Shaping a two-helix minibinder against a streptococcal core-binding domain protein

The surface this binder covered was part helix and part loop, with leucine, valine, proline and tyrosine side chains forming a largely nonpolar patch edged by lysines. It belonged to the target, a core-binding (CB) domain-containing protein from Streptococcus. All structures and binding outcomes described here were computed, not measured.

Target sequence: MYYRTRKNKKGETHFEVVEKYKDPLTGKWKNATVTYSKNTSRSRKEAERKLLEKIKDLGNGIELQYNPRNIKTFGQLKQDWLETWSVSVKPQTAKREAFVIKRLGEIIGDDFLLESITPLLMKKCLASYAEKYDASQSTLIHIKSTCNKIFNHGIMYNIIPYSPMSVIKIEASLKKNAKQNF

Starting binder, 67 residues: SFEDMSEEELSARISRLLRELYRLRRRAAAASSAAASSSSGEERARIARRIRAIEDELEELMERFNQ

Backbone model:
Amino acid sequence: MYYRTRKNKKGETHFEVVEKYKDPLTGKWKNATVTYSKNTSRSRKEAERKLLEKIKDLGNGIELQYNPRNIKTFGQLKQDWLETWSVSVKPQTAKREAFVIKRLGEIIGDDFLLESITPLLMKKCLASYAEKYDASQSTLIHIKSTCNKIFNHGIMYNIIPYSPMSVIKIEASLKKNAKQNF
Amino acid sequence: SFEDMSEEELSARISRLLRELYRLRRRAAAASSAAASSSSGEERARIARRIRAIEDELEELMERFNQ
């Protein structure tokens, strides 16, 4: 484990602690780095602790870096996506999606941990949505598309490794199951 | 075999394979960026074979999961 001093693009001094780990996929040694801003014993020890945890994850084949947005729940991801996405669309489009987003928060649960979301959970959530709102197949296709946008945002920002929607098909069986529940 | 798997087992298997696929795709990108060594080429080929194997298994699991 070694330490070095760097300057950021603004010329501000920051410090790095560096350690090697063996990449379990390739068998090659690679460097892991954690930065800290204050040259104090407390800041250094915290960076060392974070580095050792990062190395443990990397050595076990976990490729996700620190979650820079600190997003852990469906509601947090959903809101982060909405804030980013809404600046790229017309206000009326954003308003219409807000209705769908509210319903998704109710069906999935805004406090639900992202790491606990599975394809089966999402399949059941789509079925529950179809039943509760008597949704058409075209509506379910739209809901799946909205879910994909949310989860793909999570992939883009290294929050989650995959979309649970990627393996779900909207079939006559989902619509049929919703009607049968009546 | 996957024919005897419950929906829960199918979902868990799919989730594990999707996580591995994510790791492998990131490794493939890193190997391509490393440039110019024969060991980088072997690494990319090995990763590509594993990715194809996972994609084939996922296709079968997805058909079962959506029945």

On the binder's first helix, E7, E8 and S11 gathered around target L120, and E7 formed a salt bridge with target K123. Binder I14 lay against target V167, while S15, L18 and R19 met target Y162, and Y22 met target P161 and N158. From the second helix, M62, F65 and N66 converged on target V167 and nearby residues.

Each variant was built from, and compared with, the best design so far, called the working design. Swaps always refer to binder residues.

1. S15V scored above the starting sequence and became the working design. On the first helix, serine had hydrogen-bonded to target Y162. Valine gave up that bond but packed against target T118, P119 and Y162, suggesting that nonpolar contact was worth more here than the hydroxyl.

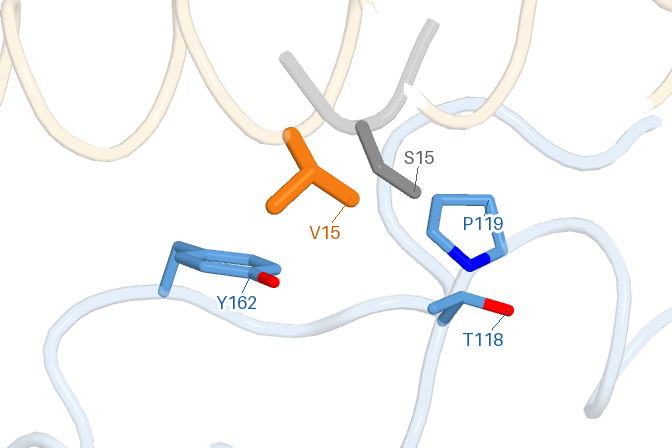
S15V beside target T118, P119 and Y162, with the old side chain gray, the new one orange and target residues blue. Throughout, dashed lines are the polar contacts of just the one model drawn; the text follows the consensus of the predictions, so the two can differ.

2. V15R/R23K/R46L/F65A was predicted to diminish binding sharply, and the binder could not be placed reliably. Binder F65 had nestled among target P119, L120, K123 and V167, a space alanine could hardly fill, while arginine put a long, charged side chain where V15 had packed. Either could explain the loss. The other two positions had made little or no contact.

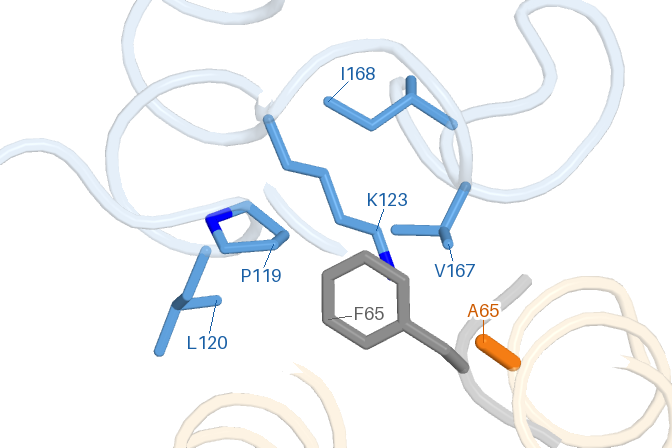
F65A overlaid on the earlier pose, with target P119, L120, K123 and V167.

3. For E7G/L18I/Q67K, predicted binding was far weaker, with no dependable pose. Glycine removed the carboxylate that had paired with target K123 and may have loosened the first helix. Isoleucine changed the branching of a side chain resting on target Y162. The binder's terminal Q67 had only grazed target K176, making it a less likely cause.

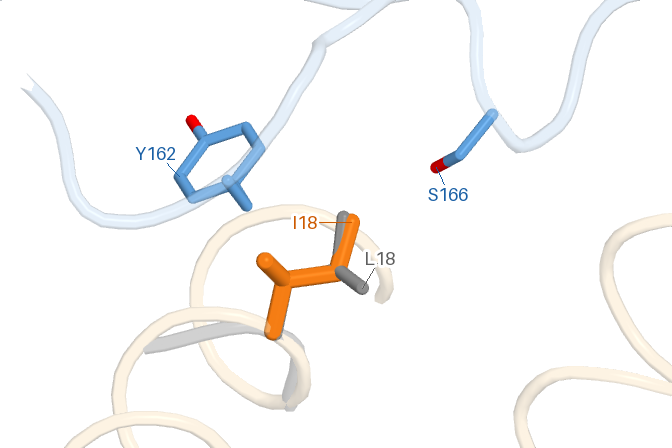
L18I superimposed on the earlier pose, near target Y162 and S166.

4. E7N/E8Q/S11A/N66A scored far below the working design and had no convincing placement. The swaps removed the salt bridge to target K123, the hydroxyl that had bonded to the backbone of target L120, and the amide that had bonded to the backbone of target V167 and K169. Losing polar anchors on both helices was probably too much.

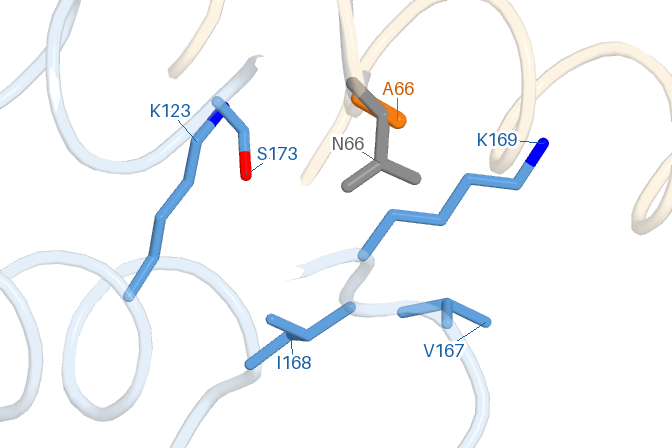
N66A overlaid on the earlier pose, with target V167, I168 and K169.

5. The predicted effect of R26F/I47M/F65T was strongly negative, leaving the binder's position uncertain. Binder R26 had only brushed target N158, and I47 had no lasting contact. Suspicion therefore fell on F65T, which replaced a broad aromatic ring with a small polar side chain, although that swap was not tested alone.

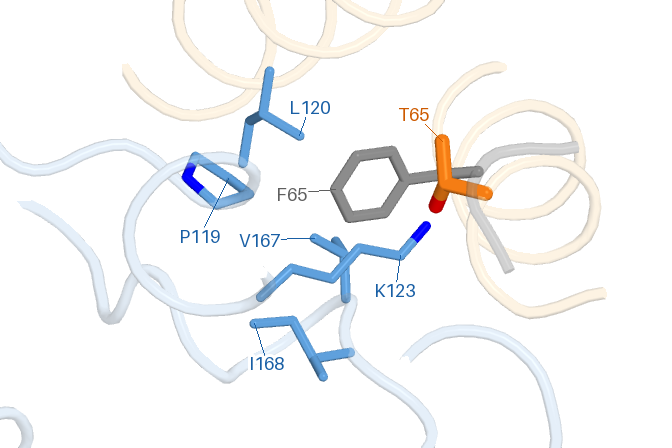
F65T set on the earlier pose, among target P119, L120, K123 and V167.

6. R19W/L24V/R50E/N66E was expected to be a much weaker binder, and it adopted a different pose. Binder R19 had bonded to the backbone of target E115 and leaned on Y162, whereas tryptophan lay against target L114, E115, I160 and P161. Glutamate at 66 lost asparagine's backbone bonds, plausibly because its charged side chain cannot donate a hydrogen bond. Binder positions 24 and 50 stayed off the interface.

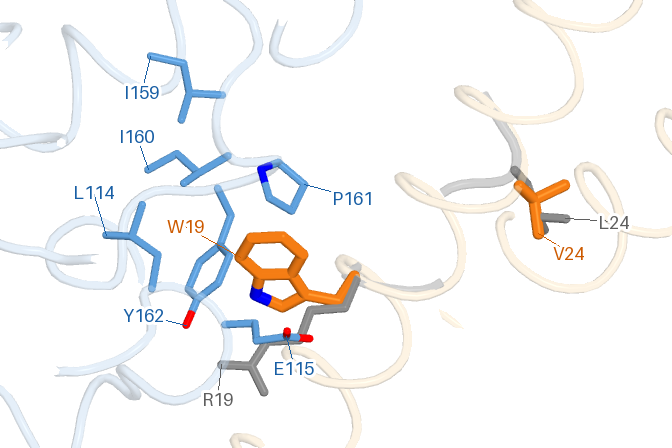
R19W and L24V, with the old binder laid onto the new pose, near target L114, E115, I160 and P161.

7. With E8K/L18V/R23S, predicted binding was much weaker and no trustworthy pose emerged. Lysine reversed a charge beside target L120, valine shortened the side chain touching target Y162, and serine replaced an arginine that had skimmed target G61 and I62. These contacts did not single out a cause.

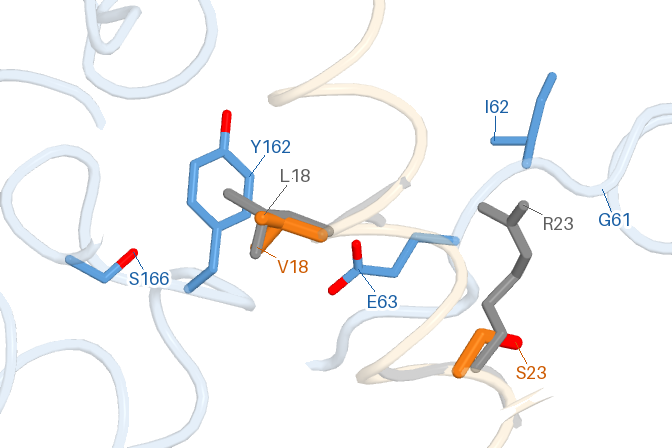
L18V and R23S overlaid on the earlier pose, with target G61, I62 and Y162.

8. R23Y scored about level with the working design and was not kept. Where arginine had hardly reached target G61 and I62, tyrosine packed against both and against target E63. Extra contact at this edge of the site apparently added little.

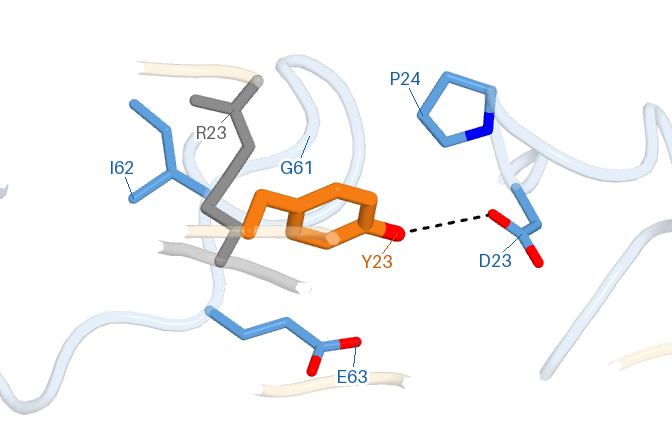
R23Y beside target G61, I62 and E63.

9. S11W/R19Q/Y22H/R23D had a large negative predicted effect, and its pose was unresolved. Binder S11 had sat close enough to bond to the backbone of target L120, so tryptophan may have been too bulky. The swaps at 19 and 22 also altered side chains that had covered target Y162 and P161.

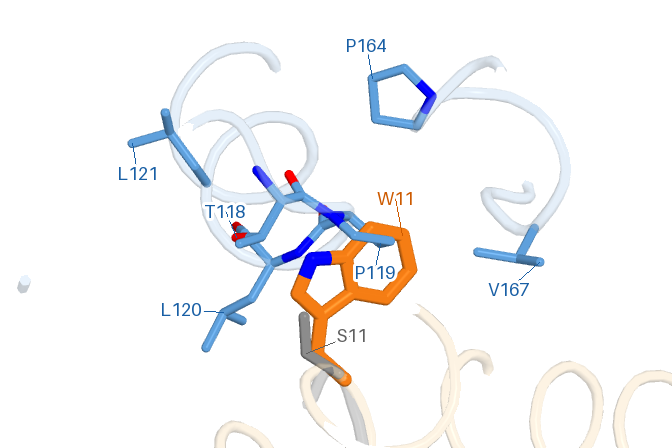
S11W set on the earlier pose, with target T118, P119, L120 and V167.

10. S11N/R19L/R23G/F65L was predicted to diminish binding greatly, with no reliable placement. Leucine kept position 65 nonpolar but lacked the flat ring that had fitted between target P119, L120, K123 and V167. Hydrogen bonds from binder positions 11 and 19 were also at risk, and glycine can destabilize a helix, so the damage may have been shared.

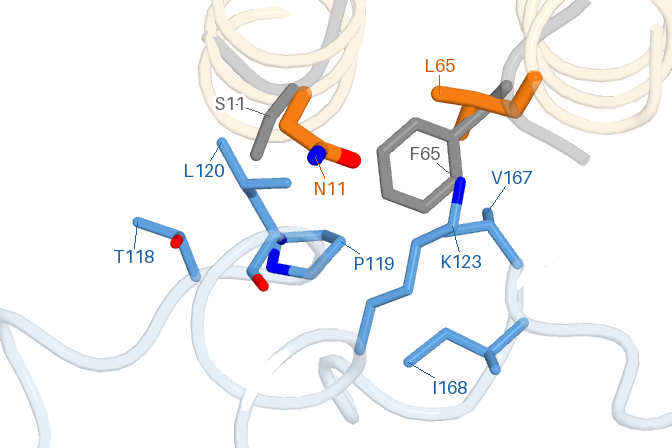
F65L and S11N overlaid on the earlier pose, with target T118, L120, K123 and V167.

11. L24E/R26K/R27I/N66A scored below the working design. Alanine at 66 still touched target K169 but lost the backbone bonds to target V167 and K169. The pose shifted, and binder V15 lost contact with target Y162. Since the other swapped positions had made faint contact at most, the missing amide was the likeliest explanation.

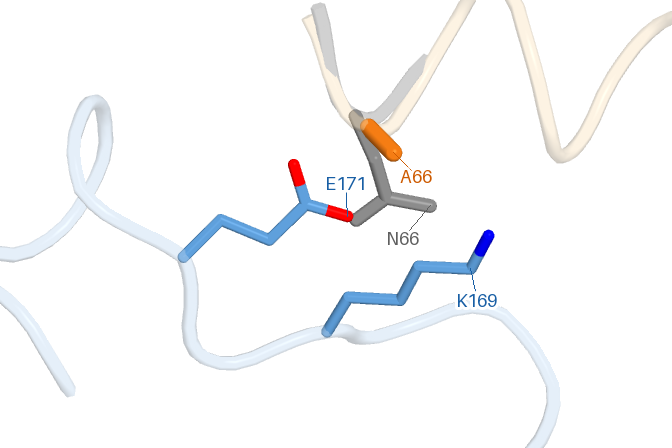
N66A near target K169 and E171, with the old binder laid onto the new pose.

12. S11A/Y22M/R50F/F65I was expected to be a far weaker binder, and its modelled position was unreliable. Alanine could not supply serine's bond to target L120, and aromatic rings disappeared from both position 22, against target P161, and position 65. Nonpolar character alone may not have replaced their shapes. Binder R50 had been outside the interface.

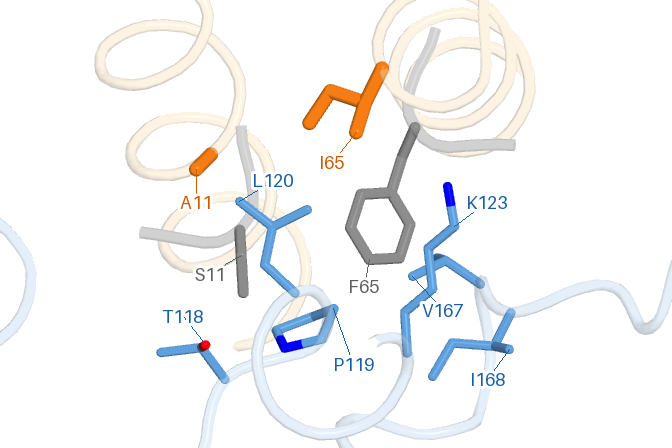
F65I and S11A with target T118, P119, L120, K123 and V167.

13. Y22F/A29R/M62A was predicted to boost binding, and all three swaps entered the working design. Phenylalanine kept the ring against target P161 while shedding the hydroxyl, alanine at 62 still touched target V167, and position 29 remained out of contact. A less polar ring or a closer fit of the second helix might have helped, but the unchanged contacts did not explain the gain.

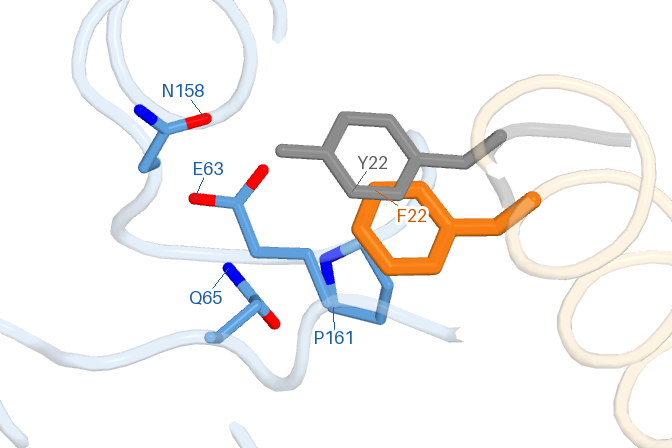
Y22F with target E63, Q65, N158 and P161.

14. Predicted binding was stronger with S11D/R19Y/A31L/R44A, which became the working design. Aspartate preserved serine's packing and backbone bond at target L120 and added a hydrogen bond to target T118. Arginine at 19 had rested on target Y162, whereas tyrosine covered P161 too, as suits a flat ring next to proline. Either swap could have contributed, and neither was isolated. Binder positions 31 and 44 had no stable contact before or after.

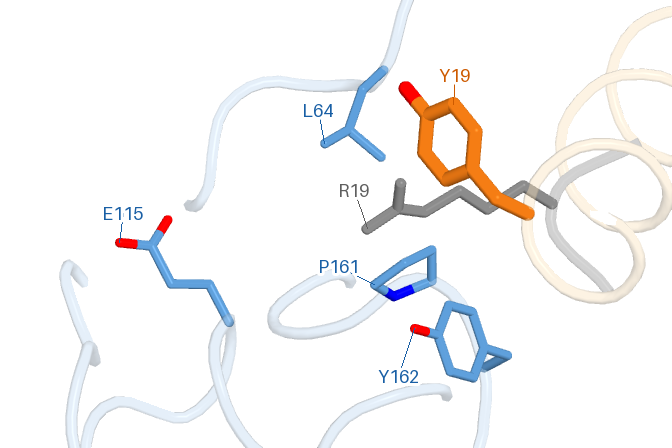
R19Y with target L64, E115, P161 and Y162.

15. F2Y/L18V/Y19R/F22H had a negative predicted effect. Binder positions 19 and 22 both lost target P161, and in the shifted pose they joined V18 and V15 against target Y162. Position 2 stayed clear of the target. Gathering around Y162 apparently did not make up for uncovering the target's proline.

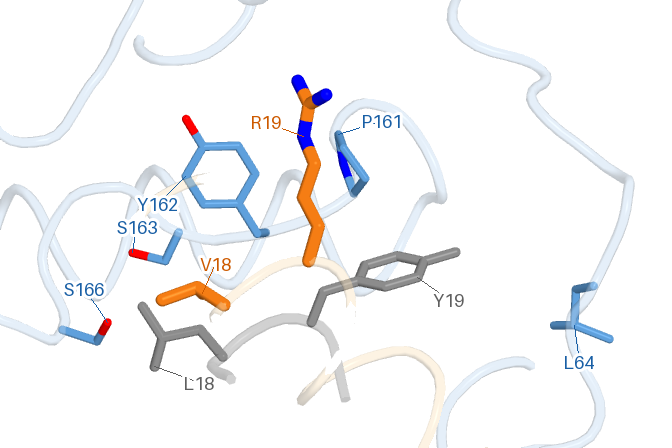
Y19R and L18V beside target P161, Y162, S163 and S166.

16. R64E left predicted binding essentially unchanged and was not carried forward. Although next to binder F65 in sequence, neither side chain engaged the target steadily. Neighbors on a helix point in different directions, which probably let this position tolerate a charge reversal.

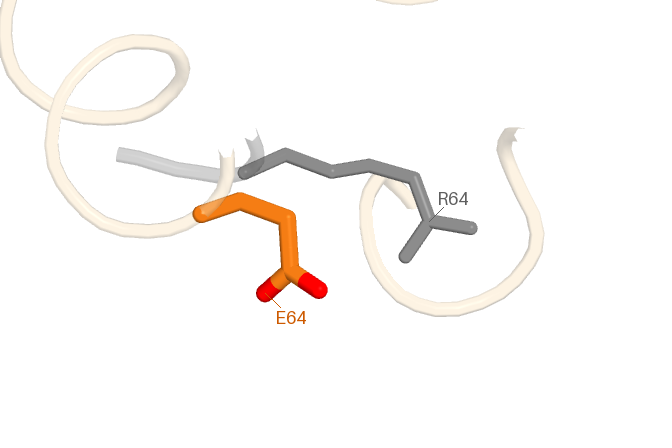
R64E, with no target residue close enough to be drawn.

17. G41R scored about the same as the working design, which kept its glycine. This second-helix position made no persistent target contact with either residue, consistent with the added bulk and charge mattering little.

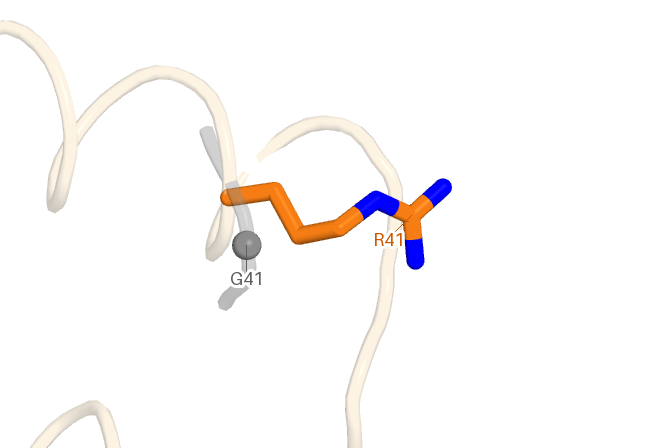
G41R, with no target residue within drawing range.

18. D11P/S33N/A62G/F65L scored far below the working design and could not be positioned with confidence. Proline removed the side chain that had bonded to target T118 and L120, and both proline and glycine tend to disrupt helices. Glycine also removed the methyl group beside target V167, while leucine again replaced the ring at 65. Only S33N lay outside the interface, leaving several plausible causes.

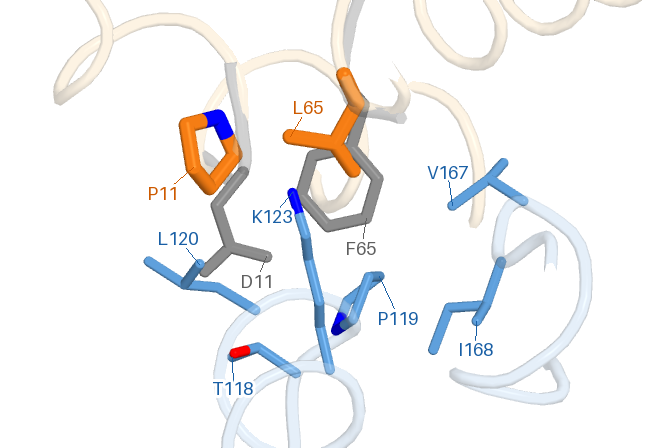
F65L and D11P overlaid on the earlier pose, with target T118, L120, K123 and V167.

The best design overall was variant 14, carrying S11D/S15V/R19Y/Y22F/A29R/A31L/R44A/M62A. Its predicted binding was far stronger than that of the starting sequence, and its interface was modelled with confidence.

Final binder: SFEDMSEEELDARIVRLLYELFRLRRRARALSSAAASSSSGEEAARIARRIRAIEDELEELAERFNQ

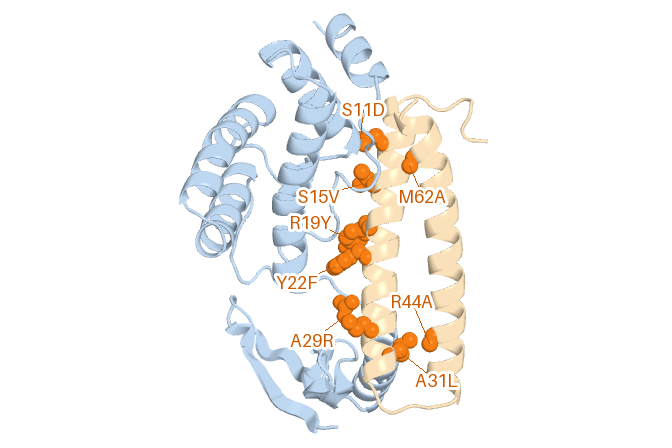
The whole final complex, with the target pale blue, the binder pale orange and side chains that differ from the start as orange spheres.

The predictions favored a binder that covered the target's nonpolar patch with well-fitted side chains. On the first helix, that meant valine at 15 beside target T118, isoleucine at 14 on target V167, leucine at 18 on target Y162, and tyrosine at 19 and phenylalanine at 22 over target P161. On the second, F65 lay among target P119, L120, K123 and V167, while alanine sufficed at 62. Every variant that replaced F65 scored far lower, although each carried other swaps too.

Around that packing, the predictions favored specific polar partners: glutamate at binder position 7 for target K123, aspartate at 11 for target T118 and the L120 backbone, and asparagine at 66 for the backbone of target V167 and K169. They disfavored combinations that removed these anchors, replaced binder L18, crowded position 11, or put glycine or proline into the contacting stretches of helix. Single swaps at the rim or away from the target, at binder positions 23, 41 and 64, made little predicted difference.